Reading an antibody interface with a DUF1830 protein

The surface this antibody covers is a mix of loops, short stretches of strand and one face of a helix, with hydrophobic side chains set among polar and charged ones. It belongs to a DUF1830 domain-containing protein from Cyanobacteriota, and the binder is an Fv, a pair of heavy and light variable domains. Every structure here is modeled, and every verdict on binding is a prediction from those models, not a measurement.

The target sequence is: MDLELSYKRYQLDIPRGIWQEFFAQLTDEHRGRLITVKQLDQELGDFNVLCQKPLFSITYDQPDHSNDLMVTVNRFLGTREAVYAHRIVSPQAVSIVTDEDGAIQSCTITDEDYAQTVISFQFQRLSPPGGF

The starting Fv is: VH: QVQLQQSGAELVKPGASVKLSCKASGYTFTSGDMQWVKQRPGQGLEWIGEIDAGNGRINYNQKFKGKATLTVDTSSSTAYMQLSSLTSEDSAVYYCANLLSAKMYWGQGTTLTVSS VL: DVVMTQTPLSLPVSLGDQASISCRSSQSLRRFRLLYLLHWYLQKPGQSPKLLIYKASDRASGVPDRFSGSGSGTDFTLKISRVEAEDLGVYFCSQYLLSTWTFGGGTKLEIK

Folding the sequences together gives this model.
């Protein structure tokens, strides 16, 4: 007898060739959603860079420009002003964890020094942007 | 302008191995994902696998694990696919295709004929 | 294990006709919409495939505006408003999902 609820998670690698489009779509879908950004470093340990801040944007610039990924947040939910940006230089890999319906739980970016930046998405039900 | 130039046609005997090449130009090679695709005469397209040119990670179609081996040489902007233990079922046109900025750019194809 | 089913397998037309080609995914691409890449290609005899449409509806550079893509979820359509002789060949859809590229079986656009 299987009484356990099916609460399955998937880890998916995001191909380099779609990072710019992937993060643009992720931003459009999740703007205003609370995120926590954690840095994982083998030597310095784990620490929070941002805790429970509303997502403003995640953008990737391709290698023929800056080759970096920028995570930008607002100070408060409902403001239009970006307050803080976290820059990841020379990202080498991007993976995500989703639930069985494909809803994102976290995004991990590994840089050229093998340090990891983990963006955790707080679960919530948001109204579509631009309600009436 | 993105261009993928594939190696020339190959005629090989069953049981041999072959290494096909795909030389890229017109973009930063390490920013793309190189795909390999098989097309047998009069048939559709069959995905073999992909290799991330920036970090070397590979995903294979399970059907081609053990048959195909994907590599890249970033110094020459060239991707390679080795096919082993060739049989007549491996006779096909093989394409490389680069996933870049959500678009797909195709090489001209390499015809492989496996004949005794 | 996503399967892409194209219909029809053969589409005979007269020049100047409208043409419509369907591609159906075995899984909803809306479910994984942040990850889906749906492409349409044309392969002319003796040539490699050429990209026509990416992200389901965006035309690739140099593709005439008589080509349009639409759809979401499991059902996608390529339309050609007025078929020209240069449009003849085999059309494929493809999609990327779960770290896998999957191709449709193809639709041959040919003269009646």
């Amino acid at each position: 007898m299987d009484l356990e609820l099916s609460y399955k998670r998937y880890q998916l690698d995001i191909p380099r060739g779609i990072w710019q489009e992937f993060f643009a779509q992720l931003t459009d879908e999740h703007r205003g959603r609370l995120i926590t950004v954690k840095q994982l470093d083998q030597e310095l340990g784990d620490f929070n860079v941002l805790c429970q801040k509303p997502l403003f944007s995640i953008t990737y610039d391709q290698p023929d420009h800056s080759n970096d990924l920028m995570v930008t947040v607002n100070r408060f939910l409902g403001t239009r002003e970006a307050v803080y940006a976290h820059r990841i230089v020379s990202p080498q890999a991007v993976s995500i964890v989703t639930d069985e319906d494909g809803a994102i739980q976290s995004c991990t970016i590994t840089d050229e020094d093998y340090a990891q930046t983990v963006i955790s998405f707080q679960f919530q039900r948001l109204s579509p942007p631009g309600g009436f | 302008q993105v261009q993928l130039q594939q190696s020339g046609a190959e005629l090989v005997k069953p049981g041999a191995s072959v290494k096909l090449s795909c030389k890229a130009s017109g973009y930063t090679f390490t920013s793309g994902d190189m795909q390999w695709v098989k097309q047998r005469p009069g048939q559709g397209l069959e995905w073999i696998g992909e290799i991330d040119a920036g970090n070397g990670r590979i995903n294979y179609n399970q059907k081609f694990k053990g048959k195909a081996t994907l590599t890249v040489d970033t110094s020459s902007s060239t991707a390679y696919m080795q096919l082993s233990s060739l049989t007549s079922e491996d006779s096909a046109v093989y394409y490389c295709a680069n996933l870049l900025s959500a678009k797909m750019y195709w090489g001209q194809g390499t015809t492989l004929t496996v004949s005794s | 294990d996503v399967v892409m089913t194209q219909t029809p397998l053969s589409l005979p037309v007269s020049l100047g006709d409208q043409a419509s080609i369907s591609c159906r995914s075995s899984q909803s691409l809306r479910r994984f919409r942040l990850l889906y890449l749906l492409h349409w290609y044309l392969q002319k005899p003796g040539q490699s495939p050429k990209l026509l449409i990416y992200k389901a509806s965006d035309r690739a550079s140099g593709v005439p505006d008589r080509f349009s893509g639409s759809g979401s979820g499991t059902d996608f359509t390529l339309k050609i408003s007025r078929v020209e002789a240069e449009d003849l060949g085999v059309y494929f859809c493809s999609q990327y999902l779960l770290s896998t590229w999957t191709f449709g079986g193809g639709t041959k656009l040919e003269i009646k």

Binder residues carry H: for the heavy chain or L: for the light chain, and target residues have no prefix. Numbering runs sequentially along each chain and follows no antibody scheme. Each trial is compared with the parent sequence, meaning the best design up to that point.

In the light chain, L:R31 hydrogen-bonds to the backbone of E100 and lies against D101, while L:Y96 rests on P15. Assume L:R31Y and L:Y96P are introduced together. Is binding predicted to drop? Yes, it is, and the parent sequence stays. The new tyrosine meets L12, I96 and T98, but the proline finds no lasting partner, the pose shifts, and the L:K55 salt bridge to E21 is lost. Proline may distort CDR-L3, though either substitution could be responsible.

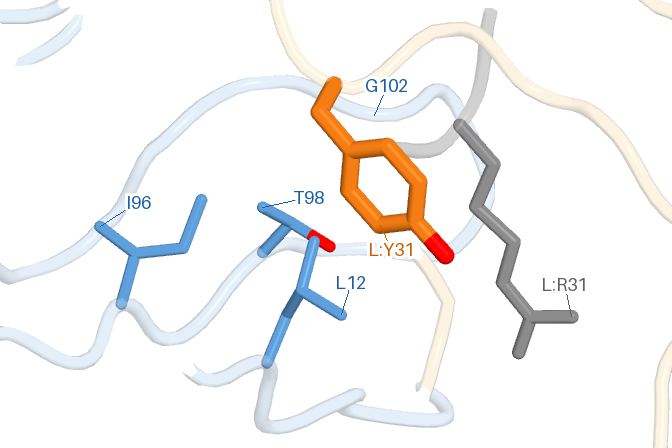
L:R31Y near L12, I96, T98 and G102, with the old binder laid onto the new pose, the old side chain gray, the new one orange and target residues blue. Only one of the repeated predictions is pictured each time, with dashes for its possible hydrogen bonds; a bond that most other predictions lack is treated as absent in the text.

H:D33, in CDR-H1, sits against P15 and R16 and hydrogen-bonds to the backbone of R16 and G17. What does H:D33N do to affinity? It raises predicted affinity and joins the parent sequence. Asparagine keeps the backbone bonds and the P15 contact. Elsewhere, L:R31 reaches Y10 and L:F32 reaches L12, while L:K55 loses its salt bridge. A neutral amide probably suits this spot because it is cheaper to bury than a carboxylate and can donate hydrogen bonds as well as accept them.

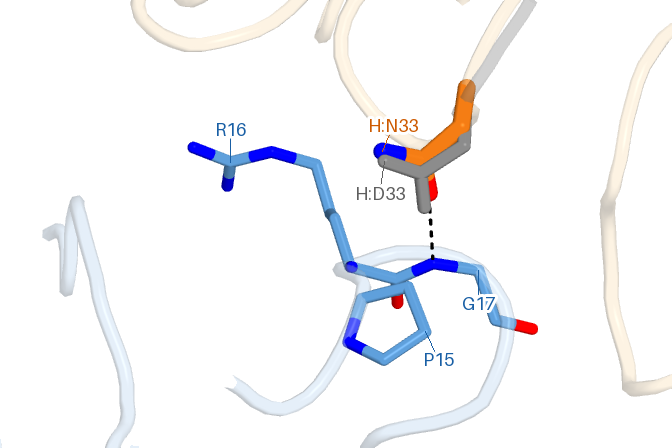
H:D33N beside P15, R16 and G17.

Nearby, H:S31 touches P63. True or false: H:S31Y would cost the binder some binding? True, the model predicts a loss, and serine stays. Tyrosine spreads across Q62, P63 and N67, so touching more of the target is no guarantee of improvement. The contacts do not explain the loss, although a ring may be awkward among these largely polar neighbors.

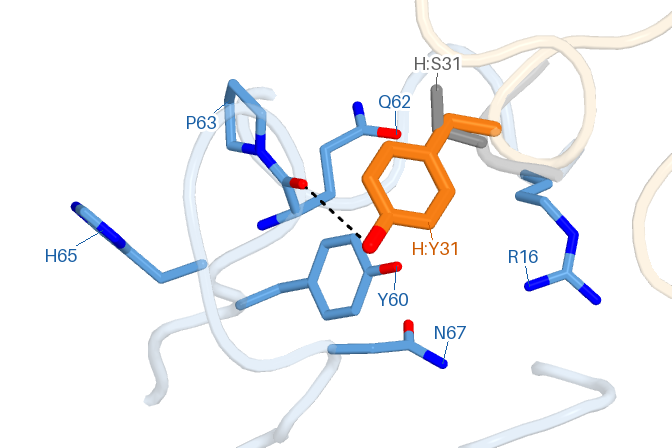
H:S31Y with R16, Y60, Q62, P63, H65 and N67.

With H:S31 still against P63 and L:Y96 against P15, does combining H:S31F with L:Y96F make a better binder? No, it is predicted to make a far worse one, and neither is kept. H:F31 reaches Q62 and P63, but L:F96 has no stable hold on the target, and H:L99 slips off G17. Both aromatic replacements of H:S31 appear in poorer designs, as do both replacements of L:Y96, but this pairing cannot apportion the damage.

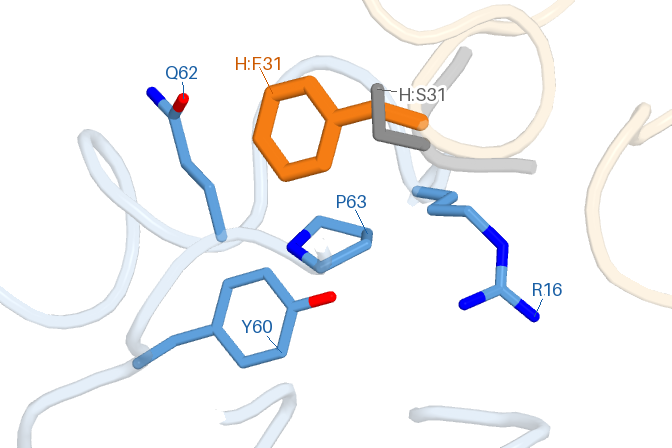
H:S31F with R16, Y60, Q62 and P63.

L:R33 in CDR-L1 forms a salt bridge with E29 on the helix, and L:L98 in CDR-L3 leans on L12. Would a variant with L:R33T and L:L98I hurt the binder's grip? No, predicted binding holds about steady, and the parent sequence is unchanged. Threonine makes no consistent contact, and isoleucine only grazes L12. Unless the substitutions offset each other, neither original contact seems to contribute much.

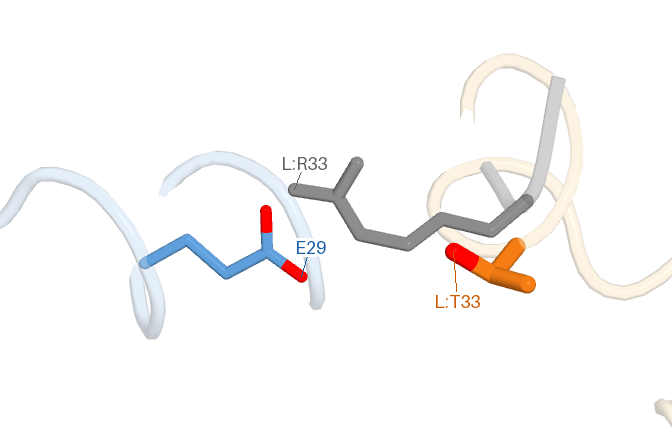
L:R33T and target residue E29.

Assume L:R33N alone replaces the arginine that pairs with E29. Is binding predicted to drop? No, it is predicted to stay about level, and arginine remains. Asparagine hydrogen-bonds to Q25, which L:Y36 now also touches. Since threonine and asparagine each give up the salt bridge without evident cost, that charge pair is probably dispensable, as often happens where water competes for the charges.

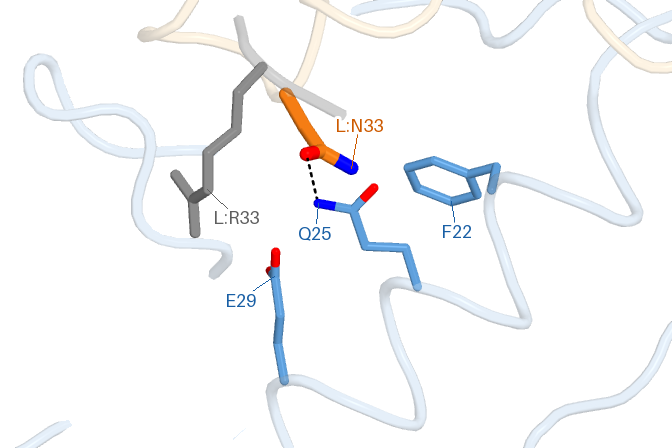
L:R33N near F22, Q25 and E29.

Next door, L:L34 lies along Q25 and E29. What does L:L34I do to affinity? It leaves computed affinity much the same and is not carried forward. Isoleucine keeps the Q25 contact and lets go of E29, which suggests that a hydrophobic side chain of this size serves with either branching pattern.

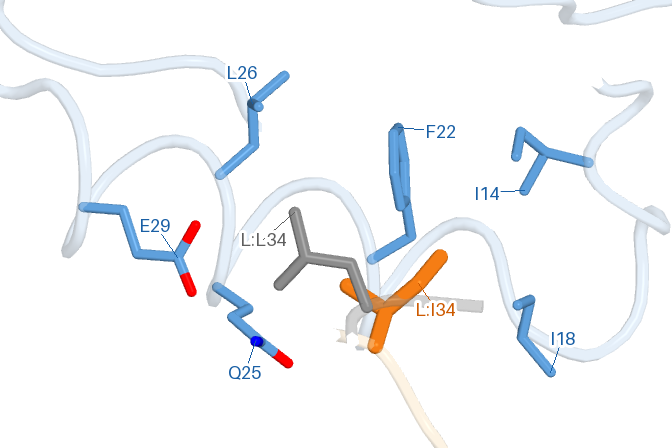
L:L34I among I14, I18, F22, Q25, L26 and E29.

H:G54, in CDR-H2, only brushes R16 and Q92. True or false: H:G54T would cost some binding? True, predicted binding falls, so glycine stays. Threonine lies against R16 and hydrogen-bonds to it, and H:T28 gains contact with D64, none of which accounts for a loss. Perhaps the loop needs a backbone shape that glycine adopts more easily than a branched residue does.

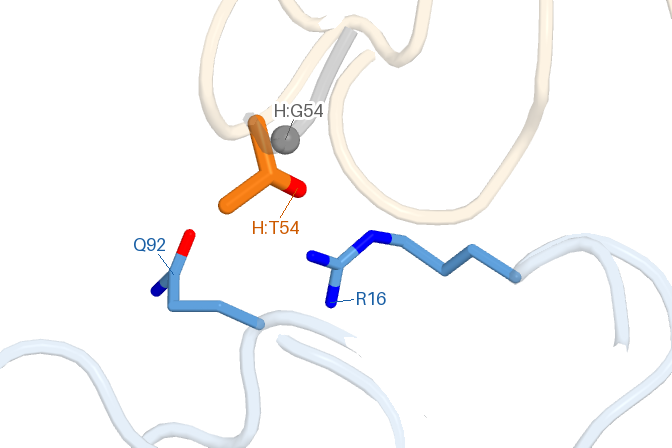
H:G54T beside R16 and Q92.

In CDR-H3, H:L99 covers P15, G17 and I18. Does H:L99Q make this a better binder? No, the prediction is a worse one, and leucine is retained. Glutamine holds only I18, and H:A102 loses its backbone hydrogen bond to G17 along with its contact with E21. A polar amide likely fits this nonpolar patch poorly and unsettles the rest of the loop.

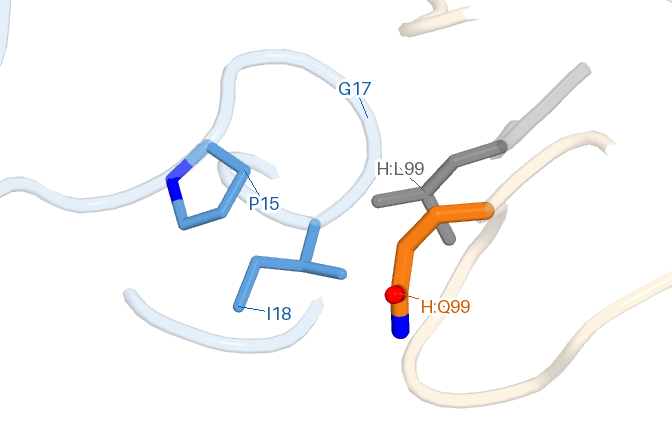
H:L99Q with P15, G17 and I18.

Its neighbor H:L100 scarcely reaches G17. Would the H:L100Y variant hurt the binder's grip? No, it is predicted to improve it, and tyrosine enters the parent sequence. The ring settles against Q62 with no other contacts gained or lost. The likely benefit is that a longer side chain adds contact from a position that was doing little.

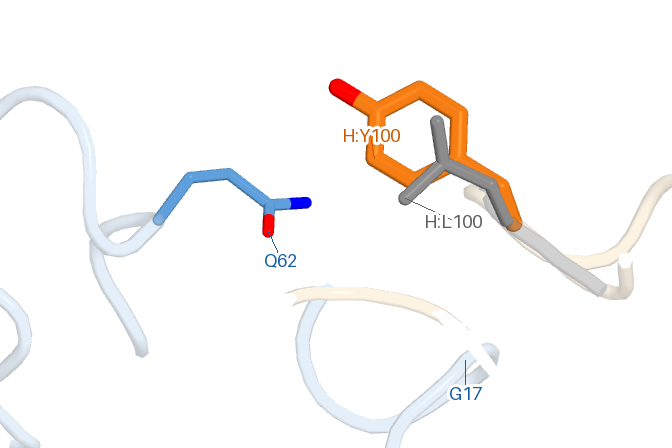
H:L100Y near G17 and Q62.

L:L38, in CDR-L1, has no persistent contact with the target. Assume L:L38F is introduced. Is binding predicted to drop? No, it is predicted to stay roughly level, and the parent sequence stands. Phenylalanine does not engage the target either, so the position is probably too remote for extra bulk to help.

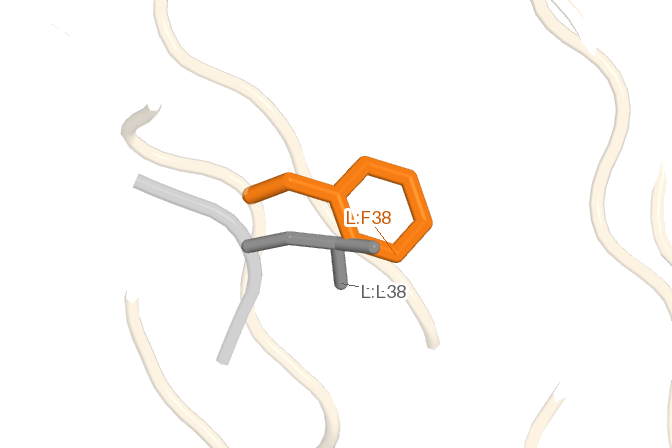
L:L38F, with no target residue close enough to draw.

L:S99, in CDR-L3, makes glancing contact with P15. What does L:S99N do to affinity? It leaves modeled affinity essentially alone, and serine stays. Asparagine skims D13 instead, apparently trading one marginal contact for another.

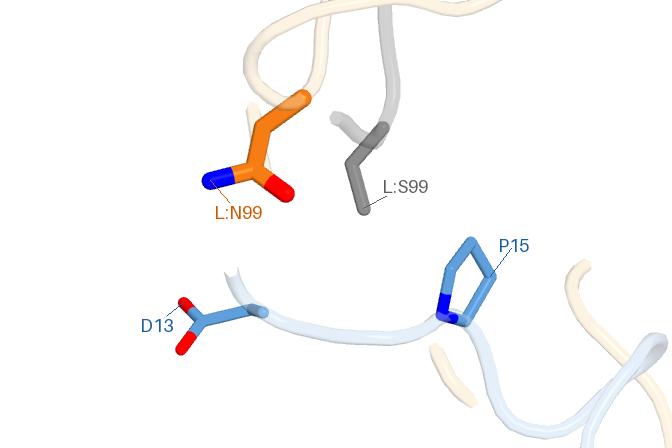
L:S99N near D13 and P15.

H:S101 bonds through its backbone to the backbone of G17, and L:L98 still leans on L12. True or false: H:S101H together with L:L98G would cost some binding? False, the design gains predicted binding, and both pass into the parent sequence. Histidine preserves the backbone bond, lies against Q20 and E21, and hydrogen-bonds to E21, while the glycine makes no lasting contact. CDR-L1 also rearranges: L:R30 forms a salt bridge with D101 and L:F32 meets I14 and I18, as L:R33 leaves E29 and L:L35 leaves L12 and I14. Histidine's reach to the helix is a plausible cause, but so is room freed by the glycine, and neither is tested alone.

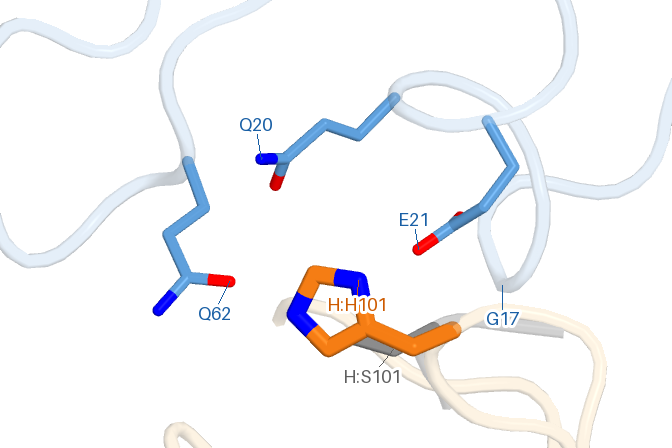
H:S101H with G17, Q20, E21 and Q62.

H:G32 lies just within reach of R16 and G17, and L:R33 now hydrogen-bonds to the backbone of D101. Do H:G32Y and L:R33K make a better binder? No, they are predicted to make a far worse one, and both are dropped. Tyrosine presses against R16 and G17, while the adjacent H:N33 loses its P15 contact and its bond to the R16 backbone. Lysine only grazes Q25, D101 and G102. Crowding by the ring seems the likelier cause, since L:R33 tolerated earlier changes, but that arginine had a different partner then, so lysine cannot be cleared.

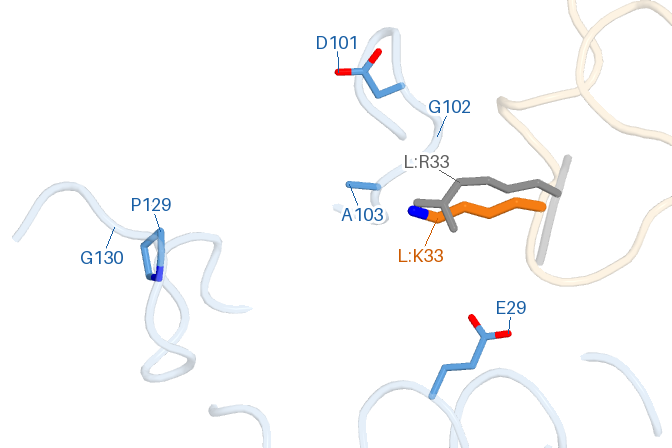
L:R33K near E29, D101, G102, A103, P129 and G130.

H:D52, in CDR-H2, lies against R16 and forms a salt bridge with it. Would H:D52N hurt the binder's grip? Yes, it is predicted to weaken binding greatly, so aspartate stays. Asparagine still hydrogen-bonds to R16, but the charge pairing is gone, and H:N33 again loses P15 and the R16 backbone. New backbone bonds from H:T30 and H:S31 to R16 do not compensate. The same swap helped at H:D33, probably because that residue bonds to backbone whereas this one pairs with a positive charge.

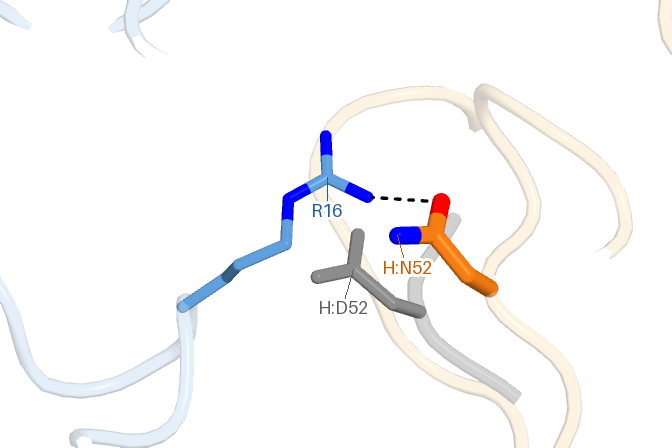
H:D52N beside R16.

The best design overall carries H:D33N, H:L100Y, H:S101H and L:L98G. It is predicted to bind far better than the starting Fv, and its interface is modeled with confidence.

Its sequence is: VH: QVQLQQSGAELVKPGASVKLSCKASGYTFTSGNMQWVKQRPGQGLEWIGEIDAGNGRINYNQKFKGKATLTVDTSSSTAYMQLSSLTSEDSAVYYCANLYHAKMYWGQGTTLTVSS VL: DVVMTQTPLSLPVSLGDQASISCRSSQSLRRFRLLYLLHWYLQKPGQSPKLLIYKASDRASGVPDRFSGSGSGTDFTLKISRVEAEDLGVYFCSQYLGSTWTFGGGTKLEIK

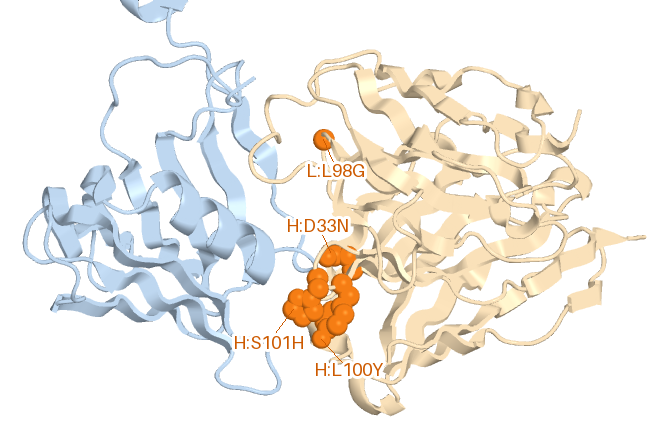
The whole final complex, with the target pale blue, the binder pale orange and the side chains that differ from the start shown as orange spheres.

The predictions favor a binder built around the target loop from P15 to I18. That means a negative charge at H:52 for R16, a neutral amide at H:33 for the backbone of R16 and G17, and a hydrophobic leucine at H:99 over P15, G17 and I18, with the CDR-H3 backbone bonded to G17. Beyond this core, they favor tyrosine at H:100, which hydrogen-bonds to Q62 in the final model, and histidine at H:101 against Q20 and E21, at least when paired with glycine at L:98. Hydrophobic CDR-L1 residues cover I14, I18, F22 and L26, while the salt bridge to E29 appears optional.

The models argue against neutralizing H:D52, making H:L99 polar, placing a ring at H:31 or putting threonine at H:54. Paired substitutions also suggest, less firmly, keeping H:G32 small and leaving L:Y96 on P15. Added contact is expected to help only where it leaves the hold on the central loop intact, and even then it may not.